# A nanobody on the loop and helix of an acylphosphatase

How can one binder meet both a polar backbone and an exposed hydrophobic surface? That was the problem posed by this acylphosphatase from Spirochaetota, where a glycine-rich loop lay next to an aromatic helix face, with arginines scattered around them. Everything described here, structures and outcomes alike, came from prediction and may differ from real binding.

Target sequence: MLAKSYIVTGRVQGVGFRWFVLGRARSLDITGWVRNLPDGSVEVRAEGSEAALESLESLLEKGPAGSMVRDVQSRPSSASERYHDFDITY

Starting nanobody: QVQLVESGGGSVQAGGSLRLSCAASGYTSGISEVGWFRQAPGKEREGVAALSFINGFIYYADSVKGRFTVSLDNAKNTVYLQMNSLKPEDTALYYCAAFVLIGFTAEGSISIDYWGQGTQVTVSA

The two are predicted to dock like this:
Amino acid sequence: MLAKSYIVTGRVQGVGFRWFVLGRARSLDITGWVRNLPDGSVEVRAEGSEAALESLESLLEKGPAGSMVRDVQSRPSSASERYHDFDITY
Amino acid sequence: QVQLVESGGGSVQAGGSLRLSCAASGYTSGISEVGWFRQAPGKEREGVAALSFINGFIYYADSVKGRFTVSLDNAKNTVYLQMNSLKPEDTALYYCAAFVLIGFTAEGSISIDYWGQGTQVTVSA
């Protein structure tokens, strides 16, 4: 199990991006959360298998129709085992 | 400013149906997506269903797929959640949320989330 954090920039708030991430993360058995940041970016905290995280990363780079992803920055994070599901947070 | 008013909650027997309404007023032209969340006692709030006006994307949580339907009445600025085949585990306070695009920064688009007060749904066995 790996843990990563992502910062996604571009036209990603107000375009269904958080719901897109929610649905994809849950289908990949990823736990964690997604939220909007005050600067217009979206932050994702994800814990899952290496394969699931690789799939999530590809999906973040594409985004849903109507979004325009400029960049996805990832970094390792400490696995916490605190998350039992995936949801939108604030 | 956007104001959201939920209605349609109540008590129902398992297997029954309810339709929740979320009426929006104020700056409704800026609403880009709407969503339904729920929070059961002792649990974290969870996203249930959503509709994006930007691309028509619709989300349903796996626990409600095939039973819940989100729909829109543009003329009334109202979003509905039709809940069929209700189960005791659907018991929760249901919130409507509206997601409003308000501007941009160097990092991206900015949205603000507006919330209703919630409406209680109770499903008895």
């Amino acid at each position: 199990m790996l843990a990563k954090s992502y910062i996604v920039t571009g036209r990603v708030q107000g375009v269904g991006f958080r719901w897109f991430v929610l649905g994809r993360a849950r289908s990949l058995d990823i736990t964690g959360w997604v939220r909007n940041l005050p600067d217009g970016s979206v932050e994702v905290r994800a814990e899952g298998s290496e394969a699931a995280l690789e799939s999530l990363e590809s999906l973040l780079e594409k985004g849903p129709a109507g979004s325009m992803v400029r960049d996805v920055q990832s970094r390792p994070s400490s696995a916490s085992e605190r998350y039992h599901d995936f949801d939108i947070t604030y | 400013q956007v104001q959201l008013v939920e209605s349609g909650g109540g008590s129902v027997q398992a297997g029954g149906s309810l339709r929740l309404s979320c009426a929006a007023s104020g700056y409704t032209s800026g609403i880009s997506e709407v969503g339904w969340f729920r929070q059961a006692p002792g649990k974290e709030r969870e996203g249930v269903a959503a509709l994006s006006f930007i691309n028509g994307f619709i989300y349903y949580a796996d626990s409600v797929k095939g039973r819940f339907t989100v729909s829109l009445d543009n003329a009334k600025n109202t979003v509905y959640l039709q809940m069929n085949s209700l189960k005791p585990e659907d018991t929760a306070l249901y919130y409507c949320a509206a997601f409003v695009l308000i501007g941009f920064t160097a990092e991206g688009s900015i949205s603000i989330d507006y919330w209703g007060q919630g409406t209680q749904v109770t499903v008895s066995a």

Residues are numbered sequentially along each chain, without an antibody numbering scheme. At the start, the binder's CDR2 and framework covered the target's helix around W19, while CDR3 ran along the target's G10–G16 loop. Each mutant was made from the best design so far, the incumbent, and compared with it.

## CDR2 on the helix, CDR3 on the loop

Per the model, F57L probably lowered affinity sharply. The binder's F57, in CDR2, had rested against the target's W19 and F20, and with leucine no reliable pose emerged. Leucine is hydrophobic too, so the loss suggested a need for the ring's broad, flat face.

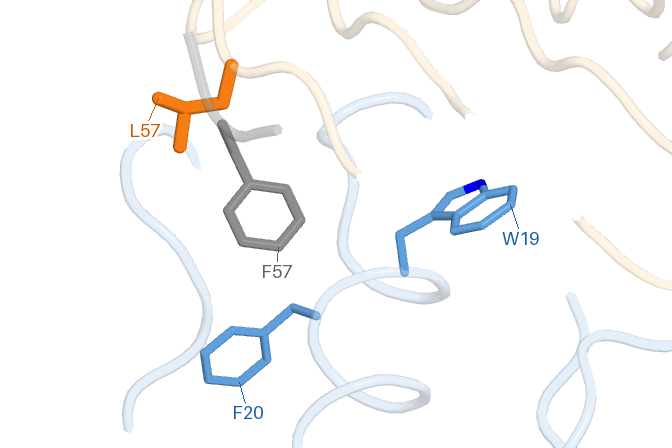
F57L beside the target's W19 and F20, with the old side chain gray, the new one orange and target residues blue. The close-ups each come from a single predicted structure, whose polar contacts are dashed; the text goes by what most predictions agree on, which may be fewer bonds.

The S109H mutant's predicted grip was looser than the incumbent's. In CDR3, S109 had lain against the target's R11 and hydrogen-bonded to the backbone of G10, V12 and Q13. Histidine kept the R11 contact and the Q13 bond but lost the bonds to G10 and V12. New hydrogen bonds elsewhere apparently did not compensate for a poorer fit to the loop.

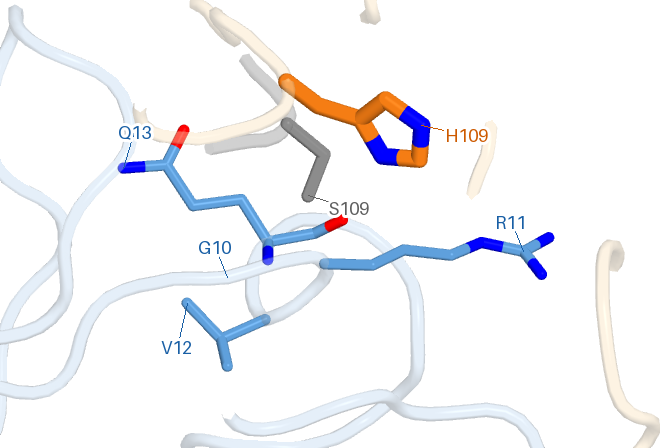
S109H with the target's G10, R11, V12 and Q13.

The binder with F57V was a far weaker predicted hit. Like leucine, valine left the model unable to place the binder with confidence, reinforcing the inference that the target's W19 and F20 favored an aromatic partner.

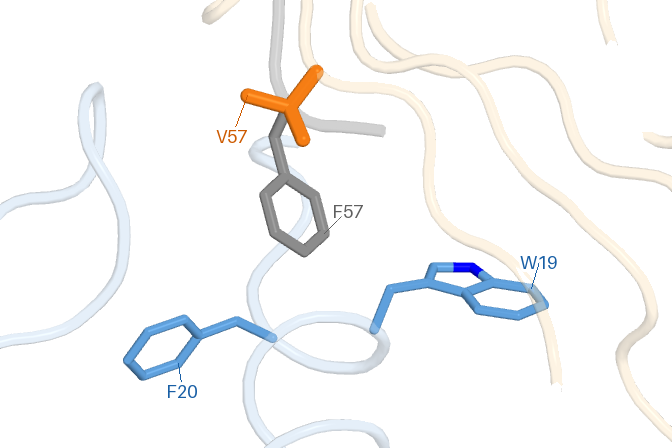
F57V with the target's W19 and F20.

Swapping in E33Y, A50N, F57Y and S109G together gave a much weaker binder in the prediction, with no dependable pose. The binder's E33, in CDR1, had bonded to the target's G16 backbone, A50 and F57 had touched W19, and S109 had held the loop. Added polarity near the tryptophan or lost hydrogen bonds could have mattered, but no edit could be singled out.

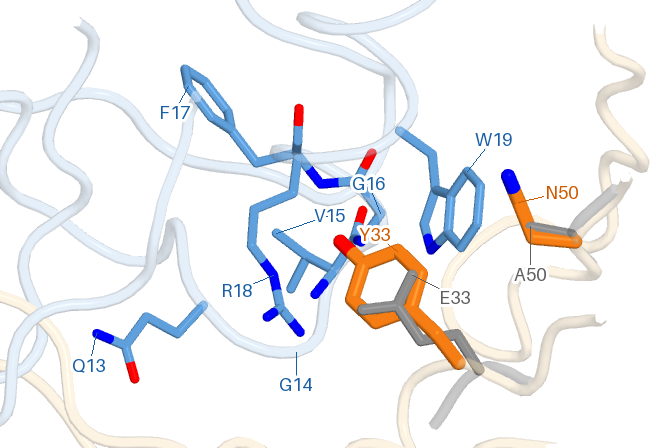
E33Y and A50N, laid onto the earlier design's pose, with the target's Q13 through W19.

Predicted binding improved with G108S, and this mutant became the incumbent. The CDR3 residue only grazed the target before and after, but its neighbors shifted. The binder's A106 and E107 gained backbone hydrogen bonds to the target's R11, while S109 lost its bond to G10. Serine, less flexible than glycine, may have favored a backbone shape better matched to the loop.

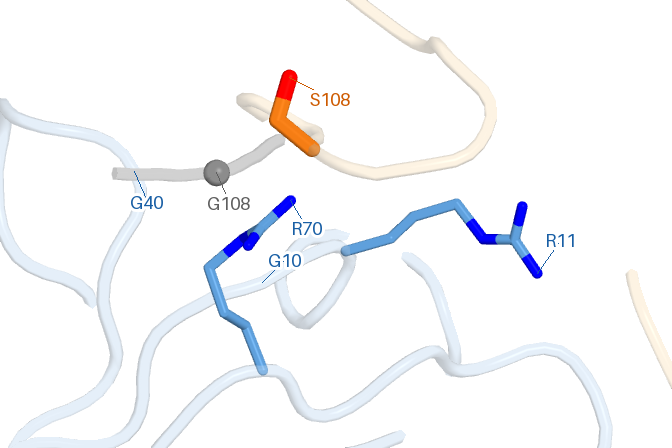
G108S with the target's G10, R11, G40 and R70.

After Y59V, the binder showed a large loss in computed affinity. Its Y59, in CDR2, had stretched across the target's W19, L22 and G23 and hydrogen-bonded to R26. Valine reached only W19, and was probably too short to cover the helix.

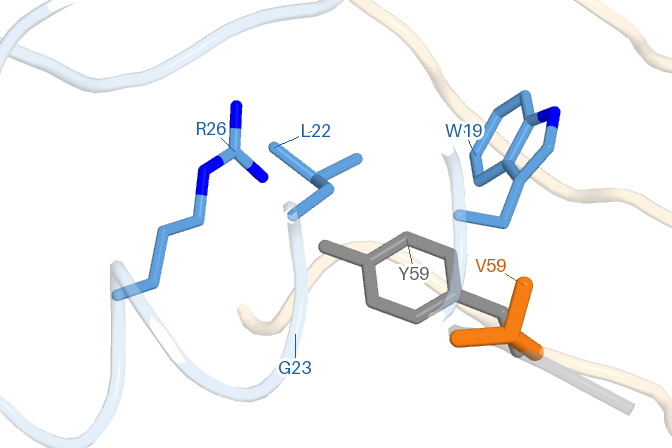
Y59V with the target's W19, L22, G23 and R26.

## The middle of CDR3

Per the model, T105H probably left affinity about unchanged, and the incumbent stayed. Threonine and histidine each merely brushed the target's R11, so this side chain seemed to contribute little.

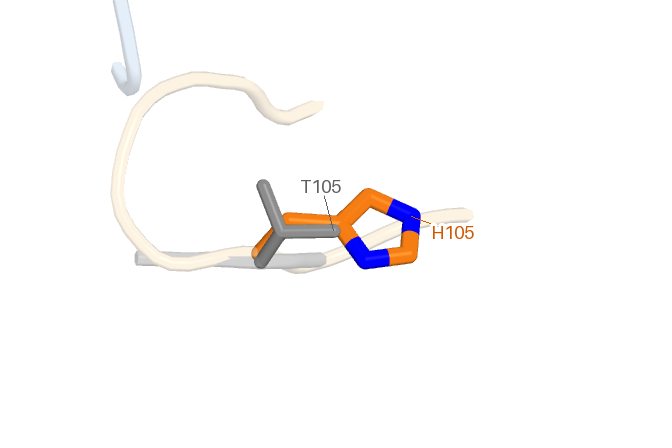
T105H, with no target residue close enough to be drawn.

The F104L mutant's modelled grip was far looser. Leucine lay against the target's R11, as phenylalanine had, while the binder's F99 moved from the target's W19 to R18. A flat side chain may stack better on arginine, but the contacts did not clearly explain so large a loss.

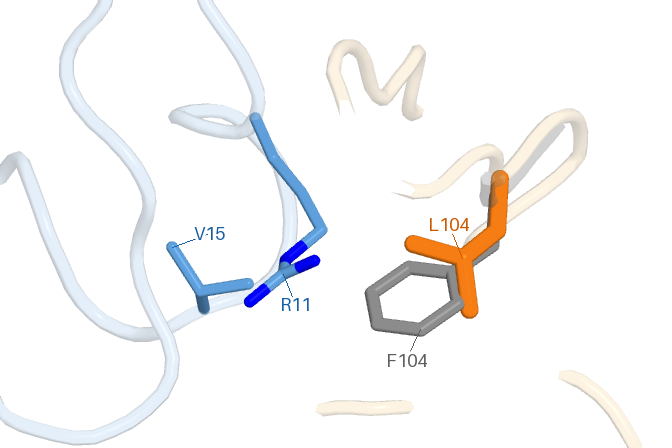
F104L with the target's R11 and V15.

## CDR1 and CDR3 around the loop

The binder with E33N, G35F, E107W and I110Q was a far weaker predicted hit and had no convincing pose. Its E33 had contacted the target's G14 and G16, and E107 had paired with the R11 backbone. G35 had sat marginally against W19, and I110 against Q13 and G40. The new rings may have crowded the interface, though their effects could not be separated from the other edits.

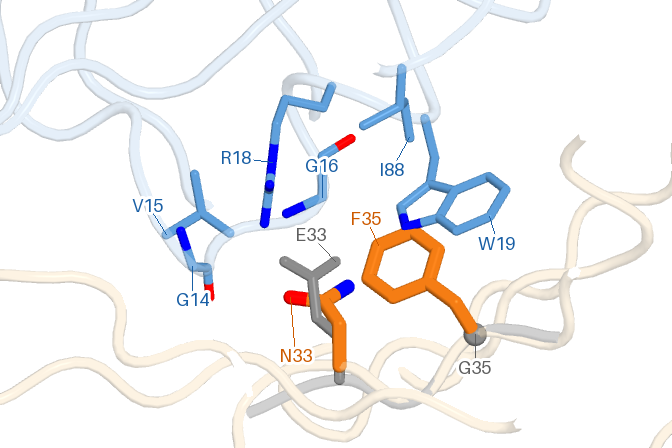
E33N and G35F, laid onto the earlier design's pose, with the target's G14, V15, G16, R18, W19 and I88.

Swapping in S32L, E33L, S109H and S111N also produced a much weaker computed binder, again without a trustworthy pose. All the replaced residues had hydrogen-bonded to the target's loop, and S111 to N36 as well. Leucine side chains cannot make such bonds, and S109H had already been unfavorable alone, but each edit's share remained unknown.

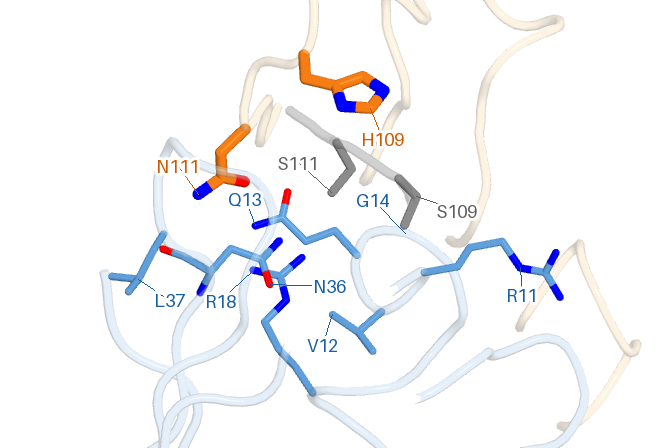
S111N and S109H, laid onto the earlier design's pose, with the target's R11 through G14, R18, N36 and L37.

Predicted binding worsened greatly with S109L. The serine's bonds to the target's V12 and Q13 backbone vanished, and leucine only skimmed G10 and P38–G40. The pose shifted, and the binder's S32 and E33 lost their bonds to the loop. Taken with histidine, this suggested a space suited to a small hydroxyl-bearing side chain.

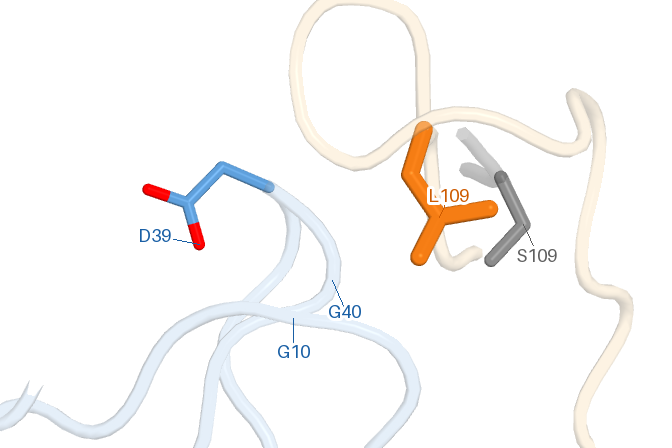
S109L, with the old binder laid onto the new pose, beside the target's G10, D39 and G40.

After E107D, the binder showed a loss in predicted affinity. The shorter acid kept the backbone pairing with the target's R11, and added contact with M68 and a backbone hydrogen bond to R70. These apparent gains left the decline unexplained.

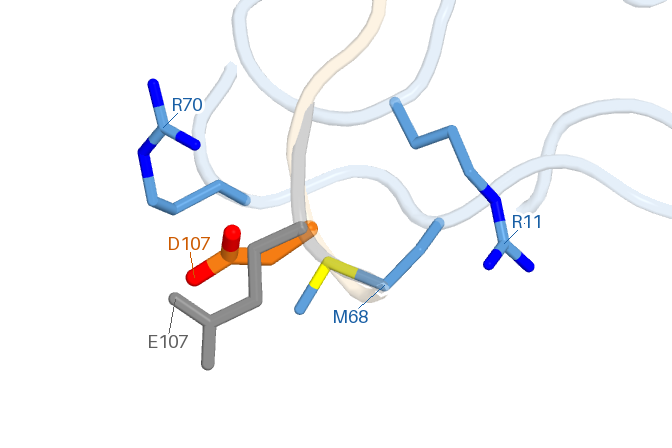
E107D with the target's R11, M68 and R70.

## Along the target's helix

Per the model, G35Y probably reduced affinity severely. The binder's G35, in CDR1, had scarcely reached the target's W19. Tyrosine pressed against W19 and G23, but in a different pose, which implied that the original arrangement had no room for a ring.

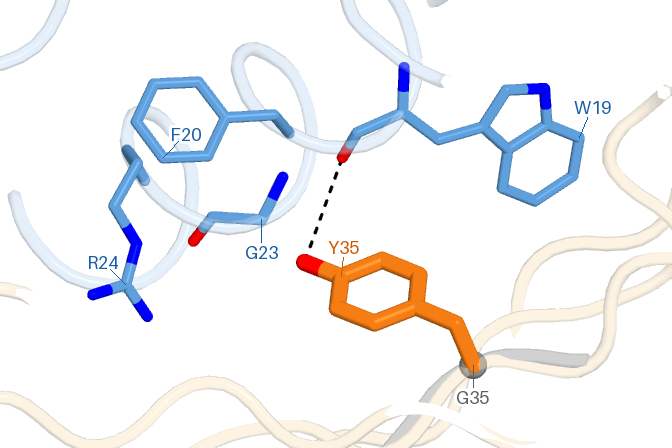
G35Y, with the old binder laid onto the new pose, beside the target's W19, F20, G23 and R24.

The F99E mutant's predicted grip was tighter, making it the incumbent. This CDR3 phenylalanine had leaned on the target's W19. Glutamate instead formed a salt bridge with R18 and hydrogen bonds to N36 and the G14 backbone. The binder's E33 also turned to R18 and W19, giving up G14 and G16. Acylphosphatases bind phosphate with a conserved arginine and asparagine, so a carboxylate was plausibly a natural fit here.

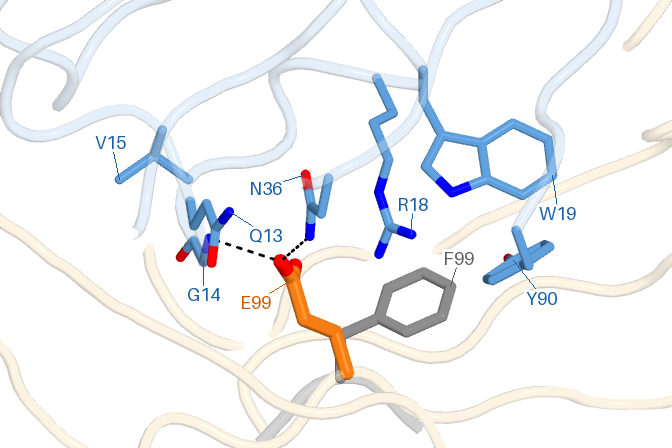
F99E with the target's Q13, G14, V15, R18, W19, N36 and Y90.

The binder with Y59F, L101E, T105D and S111R was a far weaker predicted hit, and its pose moved. Phenylalanine still covered the target's helix but lacked the hydroxyl that had bonded to R26. Neither new acid held a lasting contact, whereas L101 had touched the target's G14. Arginine rested on Q13 without the serine's bonds to Q13 and N36. Any of these losses could have contributed.

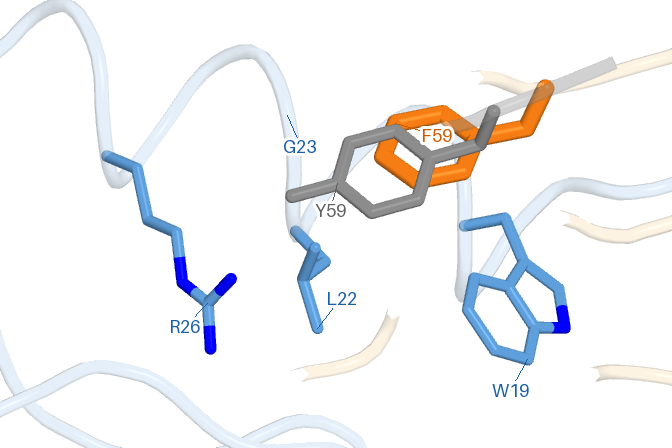
Y59F with the target's W19, L22, G23 and R26.

Swapping in Y59N gave a weaker binder in the model. Like valine, asparagine touched only the target's W19, abandoning L22, G23 and R26, and the binder's E33 lost its salt bridge to R18. Polarity evidently could not substitute for tyrosine's reach.

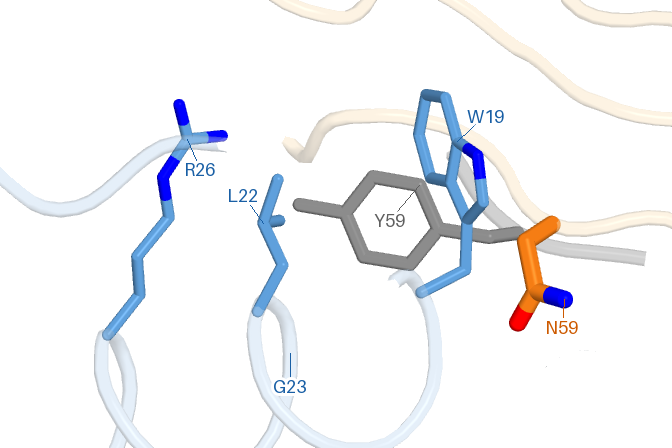
Y59N with the target's W19, L22, G23 and R26.

## The flanks of the loop

Predicted binding held about level with S32N, which was not carried forward. The CDR1 serine had lain against the target's G14, and asparagine hydrogen-bonded to that residue's backbone. Lost packing by the binder's L101 and I110 may have offset the new bond.

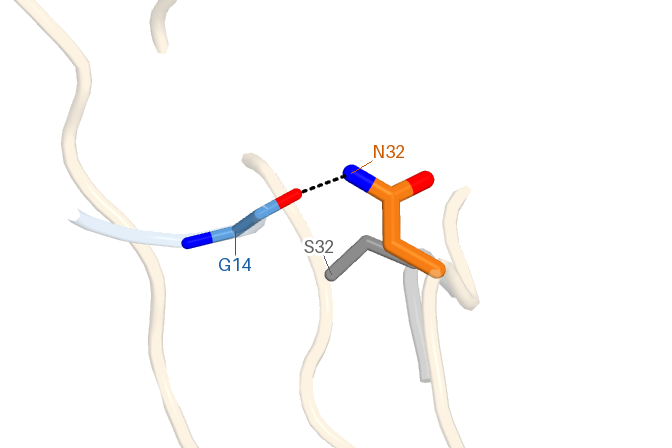
S32N with the target's G14.

After I54G, F104R, E107D and I110V together, the binder showed a gain in computed affinity and became the incumbent. Its D107 kept the pairing with the target's R11 and traded contact with M68 for a salt bridge and backbone hydrogen bond to R70. R104 lay against R11 despite their like charges, as flat guanidinium groups sometimes can, but lost the phenylalanine's contact with V15. Glycine removed I54's faint touch on G14, and valine loosened I110's contact with G40.

The salt bridge may have helped, but E107D alone had been unfavorable in an earlier incumbent, so the credit belonged to the combination.

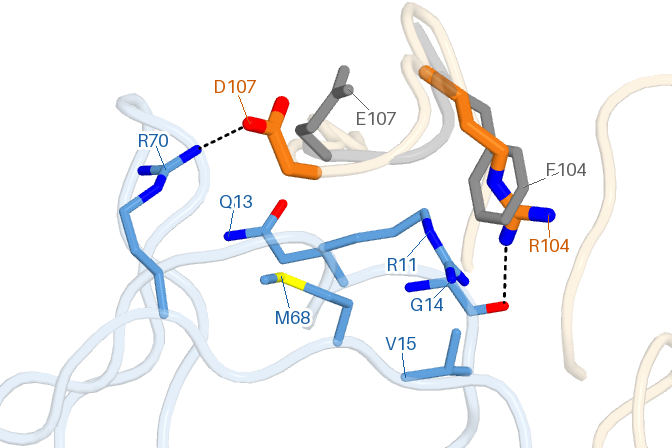
E107D and F104R with the target's R11, Q13, G14, V15, M68 and R70.

## What the site asked of a binder

That last mutant was the overall best, carrying I54G, F99E, F104R, E107D, G108S and I110V. It was predicted to bind far better than the starting design, with a confidently modelled interface.

Final nanobody: QVQLVESGGGSVQAGGSLRLSCAASGYTSGISEVGWFRQAPGKEREGVAALSFGNGFIYYADSVKGRFTVSLDNAKNTVYLQMNSLKPEDTALYYCAAEVLIGRTADSSVSIDYWGQGTQVTVSA

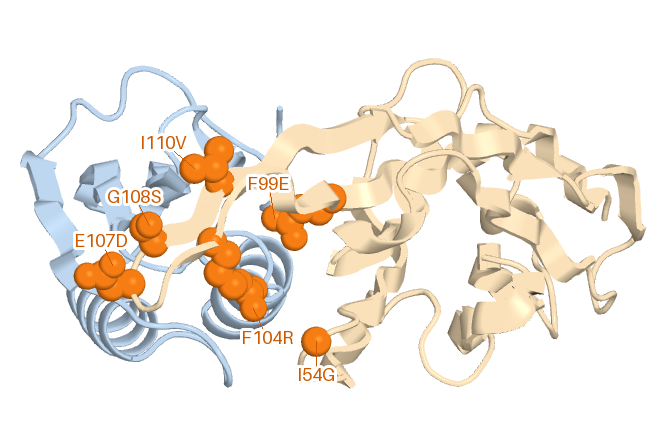
The final complex, with the target pale blue, the binder pale orange and side chains that differ from the start as orange spheres.

On the target's helix, the predictions favored aromatic cover: the binder's F57 against W19 and F20, and its Y59 reaching from W19 to R26. Beside the target's R18 and N36 they favored an acid at binder position 99, with E33 also meeting R18.

Along the target's loop, they favored serine at binder positions 108 and 109, with backbone pairing from 106 and 107 to R11. The binder's S111 also bonded there, though it was never changed alone. R104 and D107 were supported only as part of a combination, while positions 32 and 105 each tolerated a polar replacement.

The predictions argued against small or aliphatic replacements at binder positions 57 and 59, leucine at 104, bulk at 109, and a ring at 35, where glycine appeared to leave room for the target's W19.